# A minibinder against bacterial GDP-mannose pyrophosphatase

The binder covers a largely hydrophobic surface of bacterial GDP-mannose pyrophosphatase, made mostly of β-strands. In the starting design, its second strand pairs with a target strand, while its first and third helices rest against neighbouring side chains. The structures and effects on binding described here all come from computation, and none has been measured.

Target sequence: MSISRWKKIKSREYHKNPFWTYKIDDFIIPSTGFKGVYYYVHTTGSSMIIPVTENNTLLLVKQYRYLNKKFSLEFPCGGVKEGATPEDTALLELREETGYSAESLENVGKFCPFNGVTDEYCHVYLAQKLVKSPKRRMILRRFLFMN

Starting binder, 63 residues: MPKIITFGDDEEEMVKRVKELLEEPSDQPIVFTIPIKLFHKRLVKNKEVAKILKSIIDRLEKS

Each mutant makes one replacement in the baseline, meaning the best design so far. Replacements always refer to the binder.

## 1. L22->A

If we introduce L22->A, the prediction is much looser binding. In the binder's first helix, L22 nestles among target K62, F71, S72 and L73. Alanine reaches only F71, so the likely cost is the hydrophobic burial that leucine's longer side chain provides.

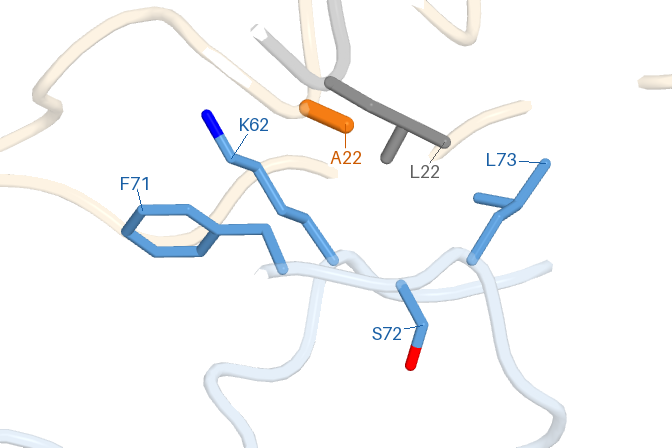
L22->A beside target K62, F71, S72 and L73, with the old side chain gray, the new one orange and target residues blue. Each close-up shows one of several predicted models, with close polar atoms joined by dashes; the description keeps to bonds found in a majority of the models.

## 2. I56->F

Predicted affinity after I56->F stands below that of the baseline. From the third helix, I56 touches target I50 and L126. Phenylalanine keeps L126 but trades I50 for V52. Both side chains are hydrophobic, which suggests that the broad, rigid ring is a poorer shape for this spot.

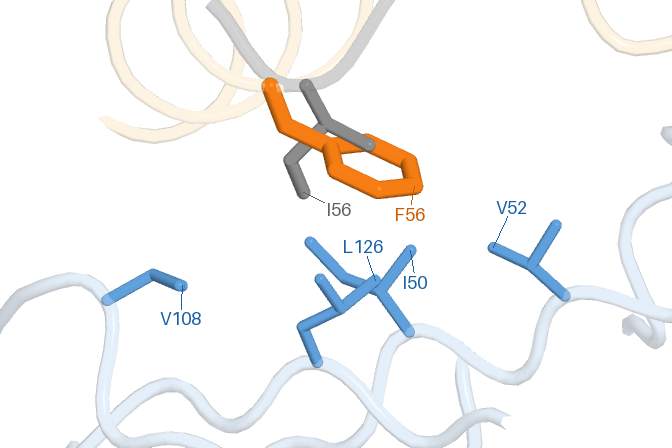
I56->F with target I50, V52, V108 and L126.

## 3. T33->D

Once T33->D is in the sequence, affinity is expected to be higher. T33, on the pairing strand, leans against target L59. Aspartate preserves that contact and adds a hydrogen bond to target T57, whose hydroxyl is a natural partner for a carboxylate. That bond plausibly explains the gain, even though binder I34 loses touch with target L60. D33 joins the baseline.

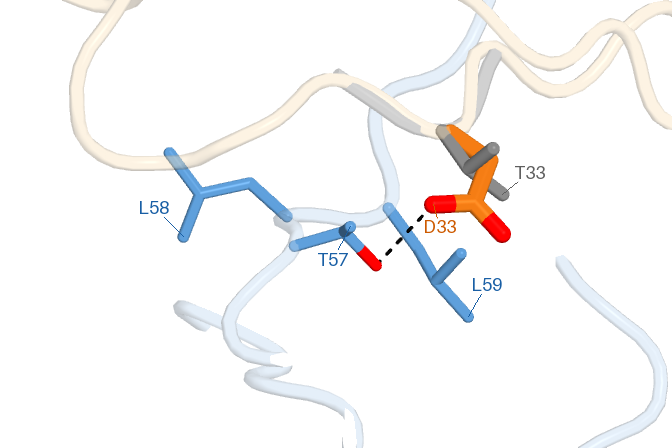
T33->D with target T57, L58 and L59.

## 4. I56->A

Carrying I56->A, the binder is predicted to bind less well than the baseline. Alanine loses target I50 and only grazes L126, and nearby binder L53 comes away from target L58. A few contacts appear elsewhere, but they apparently cannot make up for the space left under the third helix.

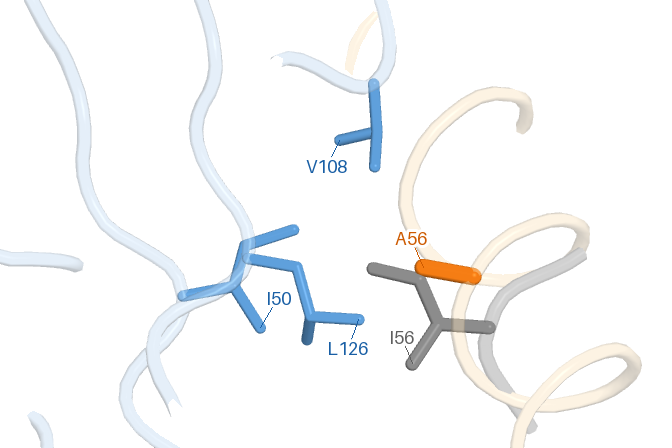
I56->A with target I50, V108 and L126.

## 5. L53->M

With L53->M, modelled binding holds about steady. L53, in the third helix, lies against target L58 and F75. Methionine keeps both and extends to I50. Its flexible hydrophobic chain seems to be accommodated, but the extra reach brings no clear benefit, and leucine stays.

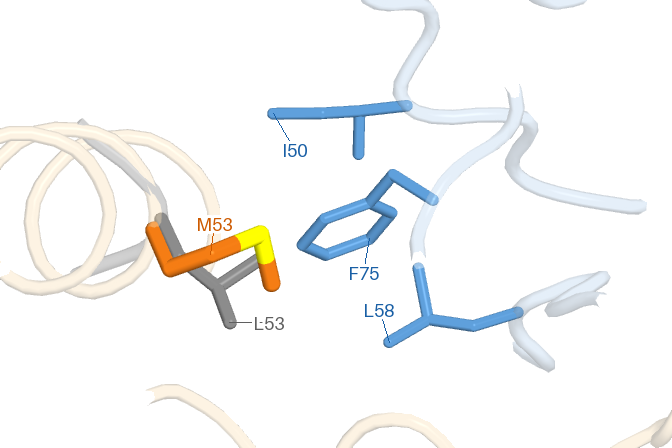
L53->M with target I50, L58 and F75.

## 6. L22->D

After L22->D, computed affinity falls far below the baseline. Aspartate only brushes target K62 and F71, loses S72 and L73, and forms no salt bridge with the lysine. As with alanine, the missing hydrophobic bulk is the probable cause, and a charge beside nonpolar residues may add to the cost.

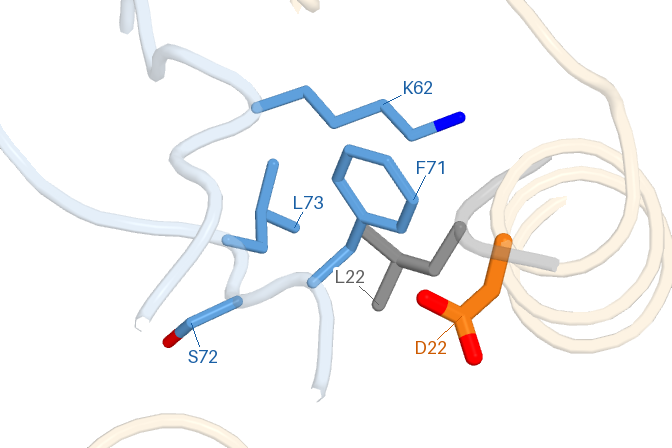
L22->D with target K62, F71, S72 and L73.

## 7. E48->M

Once E48->M is in place, predicted affinity is essentially unchanged. Glutamate and methionine both rest on target F111 from the third helix. The contact may need only the carbon stem that they share, since removing the charge makes little difference. The baseline keeps glutamate.

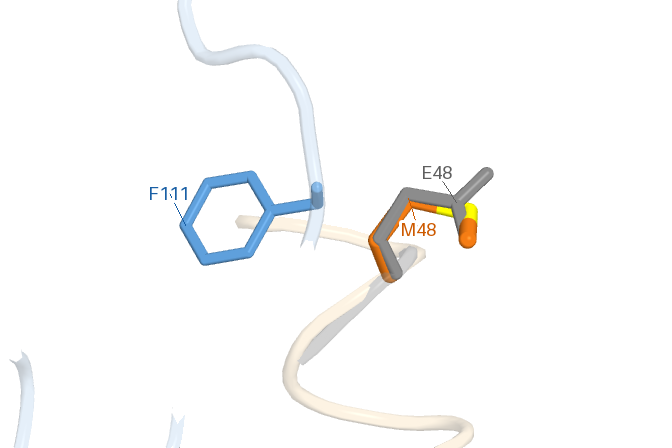
E48->M with target F111.

## 8. M1->Y

Bearing M1->Y, the binder is expected to bind about as well as the baseline. Neither methionine nor tyrosine makes a lasting target contact from the N-terminus in this comparison, so the aromatic ring appears to have nothing to hold, and it is not adopted.

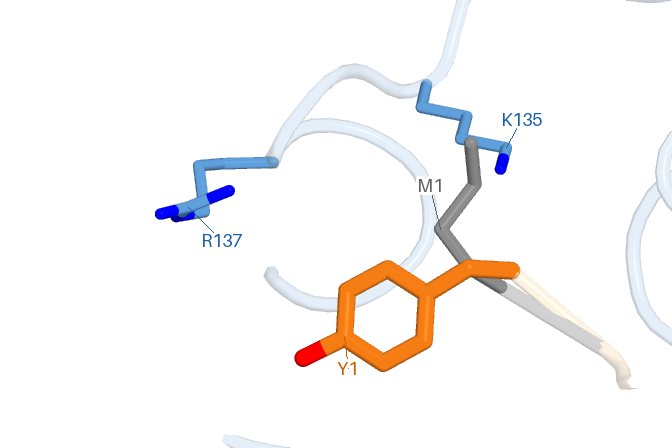
M1->Y with target K135 and R137.

## 9. L21->H

If we introduce L21->H, the model shows steady binding. This first-helix position hydrogen-bonds to target K62 through its backbone, which histidine does just as leucine did. That probably explains why it tolerates a more polar side chain. The baseline is unchanged.

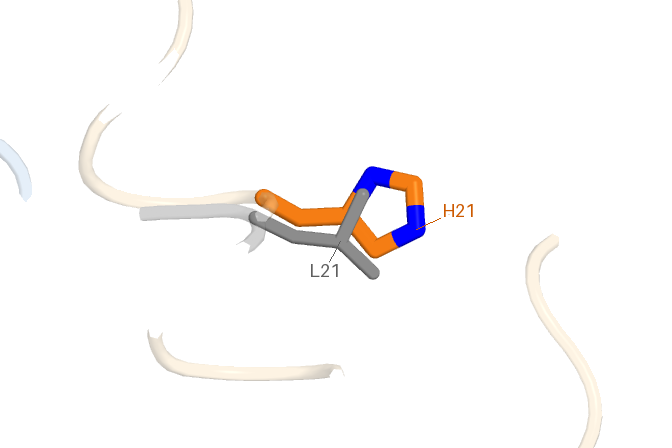
L21->H, with no target residue close enough to be drawn.

## 10. I52->L

Predicted affinity after I52->L stands roughly level with the baseline. In the third helix, I52 meets target V108, G109 and V124, while leucine retains only V124. A hydrophobic residue of the same size seems sufficient despite the narrower footprint. Isoleucine remains.

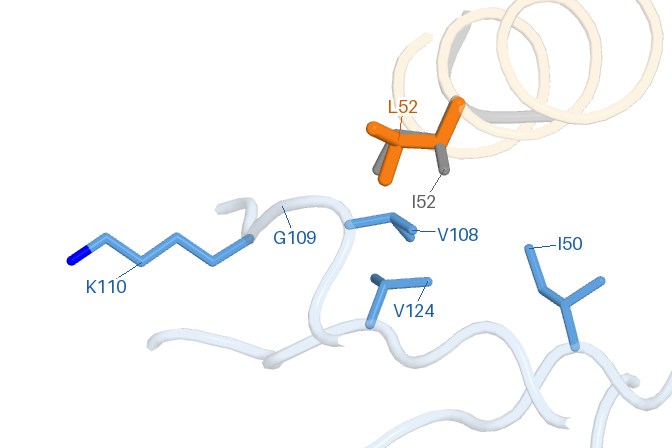
I52->L with target I50, V108, G109, K110 and V124.

## 11. F39->L

With F39->L in the sequence, affinity is expected to stay much the same. F39, in the second helix, sits on target L58, L60 and F75. Leucine holds the two leucines but gives up F75, while other contacts come and go nearby. The ring's contact with F75 therefore looks dispensable, though the replacement is not kept.

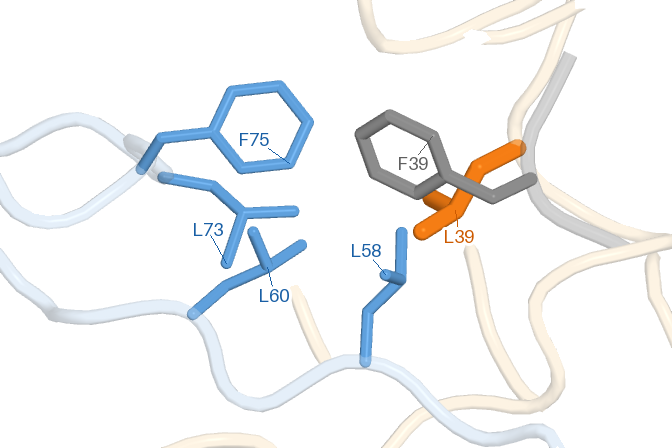
F39->L with target L58, L60, L73 and F75.

## 12. L53->F

Carrying L53->F, the binder is weaker than the baseline in predicted binding. Phenylalanine keeps target L58 and F75 and adds I50, just as methionine did, so those contacts do not explain the difference. However, binder V49 loses target F75 and binder L22 loses target L73. The stiff ring may displace its neighbours where methionine can bend.

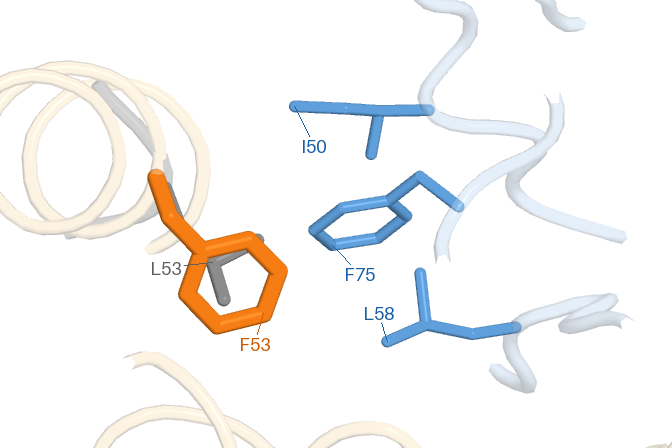
L53->F with target I50, L58 and F75.

## 13. V31->I

When we introduce V31->I, computed binding barely moves. Both β-branched residues suit the pairing strand, and both touch target L59 and T98. The added carbon finds no new partner, and binder P2 loses its contact with T98. Valine stays.

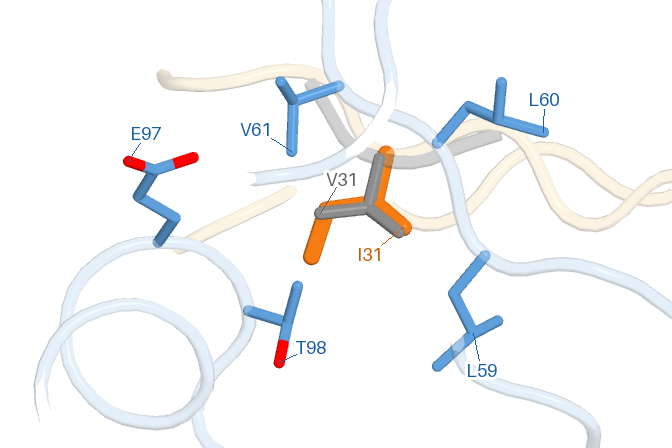
V31->I with target L59, L60, V61, E97 and T98.

## 14. I56->G

Modelled affinity after I56->G stands far below that of the baseline. Glycine loses target I50 and scarcely meets L126. The disturbance also spreads, as binder L22, V49 and L53 lose target L73, F75 and L58, respectively. Glycine leaves a larger gap than alanine and favors helices less, either of which could explain the steeper drop.

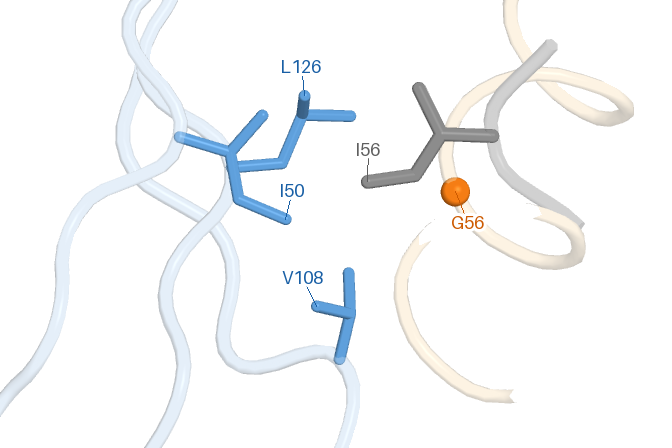
I56->G with target I50, V108 and L126.

## 15. R17->K

Once R17->K is made, predicted affinity is about the same. Neither residue keeps a steady hold on the target from this first-helix position, and the positive charge is conserved. Binder M1 and I4 pick up target P134 and Y100, with no evident benefit, so arginine is retained.

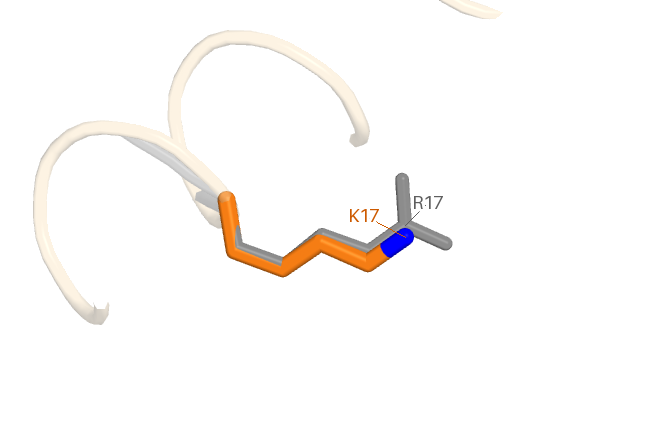
R17->K, with no target residue near enough to be shown.

## 16. F32->I

With F32->I, the binder is expected to be impaired in binding relative to the baseline. On the pairing strand, F32 makes a backbone hydrogen bond with target L60 and spreads its side chain over V61, K62 and L73. Isoleucine preserves the bond but reaches only L73, while binder L22 loses target K62 and binder I34 loses target L73. The ring seems to supply coverage that strand pairing alone cannot.

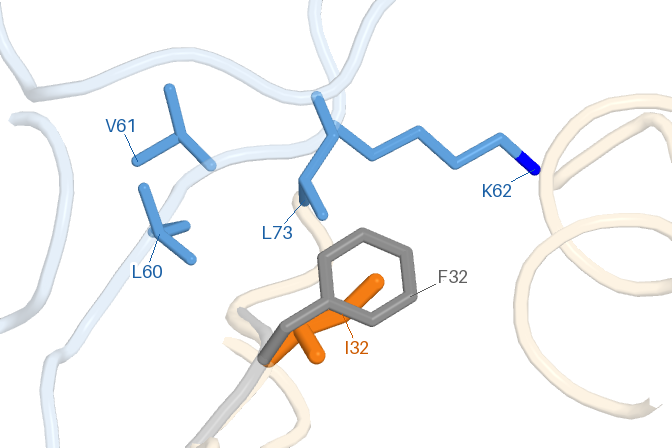
F32->I with target L60, V61, K62 and L73.

## 17. I56->P

If we introduce I56->P, we see looser binding in the prediction. Proline touches target V108 in place of I50 and L126, and binder V49 loses target F75. Lacking a backbone NH, proline may also distort the helix. Every replacement tried here loses I50, which suggests that isoleucine's fit against it matters.

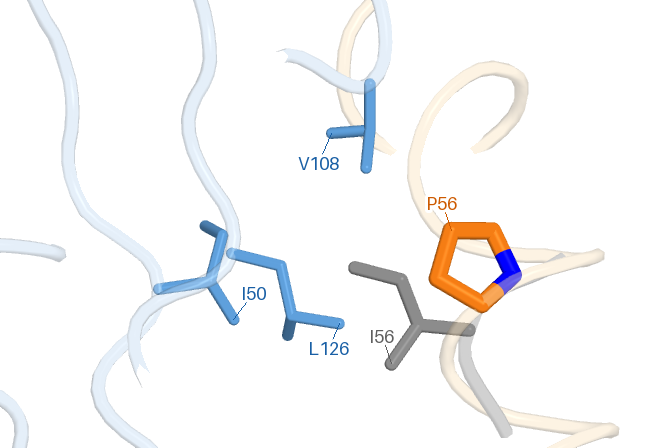
I56->P with target I50, V108 and L126.

## 18. P2->Q

Computed affinity after P2->Q is about level with the baseline. P2, in the N-terminal loop, touches target T98. Glutamine keeps that contact, adds E97 and hydrogen-bonds to the backbone of target E96. A bond at a probably mobile, exposed terminus may offer little over bonding to water. Proline stays.

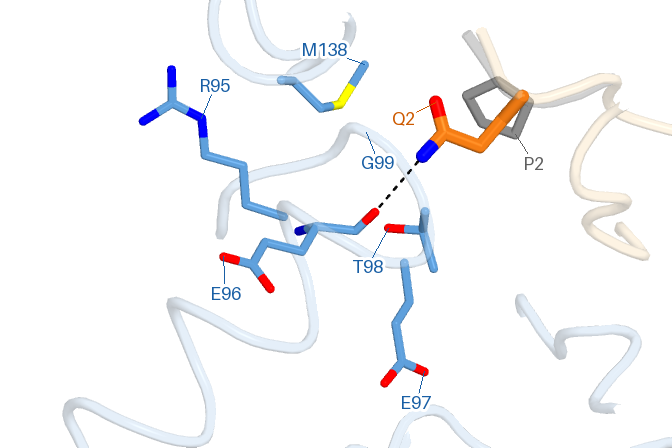
P2->Q with target R95, E96, E97, T98, G99 and M138.

## 19. F39->Y

Once F39->Y is in the sequence, affinity is predicted to be higher. Tyrosine retains phenylalanine's contacts with target L58, L60 and F75 and also reaches L73. Binder I34 regains target L60, and binder M1 and I4 meet target G99 and Y100, although contacts from binder L22, F32 and I52 thin out. No hydrogen bond appears for the hydroxyl, so fuller coverage of this hydrophobic patch is a plausible but unproven explanation. Y39 joins the baseline.

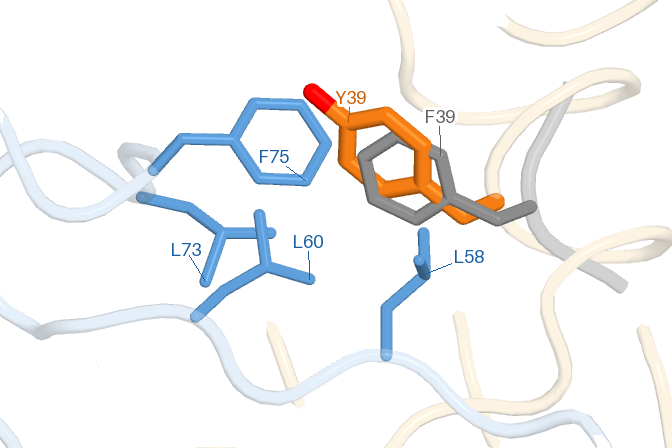
F39->Y with target L58, L60, L73 and F75.

## What the predictions favor

The best design carries T33->D and F39->Y. Its modelled interface is confident, and its predicted binding is far better than that of the starting design.

Final binder: MPKIITFGDDEEEMVKRVKELLEEPSDQPIVFDIPIKLYHKRLVKNKEVAKILKSIIDRLEKS

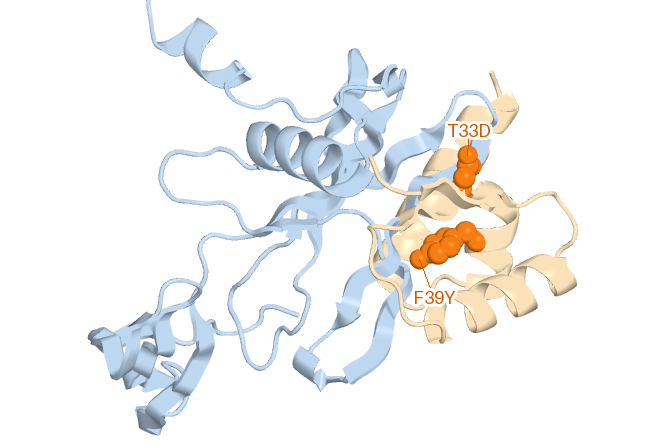
The whole final complex, with the target pale blue, the binder pale orange and the side chains that differ from the start as orange spheres.

The predictions favor a paired strand flanked by well-fitted hydrophobic side chains. Binder I30, F32, I34 and I36 make backbone hydrogen bonds with target K62, L60, L58 and N56, respectively. Along that strand, phenylalanine is preferred to isoleucine at position 32, and aspartate at 33 provides a partner for target T57.

Around the strand, the binder does best with leucine at 22 against target F71, S72 and L73, tyrosine at 39 across target L58, L60, L73 and F75, and isoleucine at 56 against target I50 and L126. Position 53 accepts leucine or methionine beside target F75. Binder V49, which also meets F75, and the salt bridge from binder R59 to target E106 persist but are untested.

The replacements to avoid are small or charged residues at 22, aromatic bulk at 53 or 56, and alanine, glycine or proline at 56. Binder positions 1, 2, 17, 21, 31, 48 and 52 tolerate the replacements tried, with no clear gain in predicted affinity.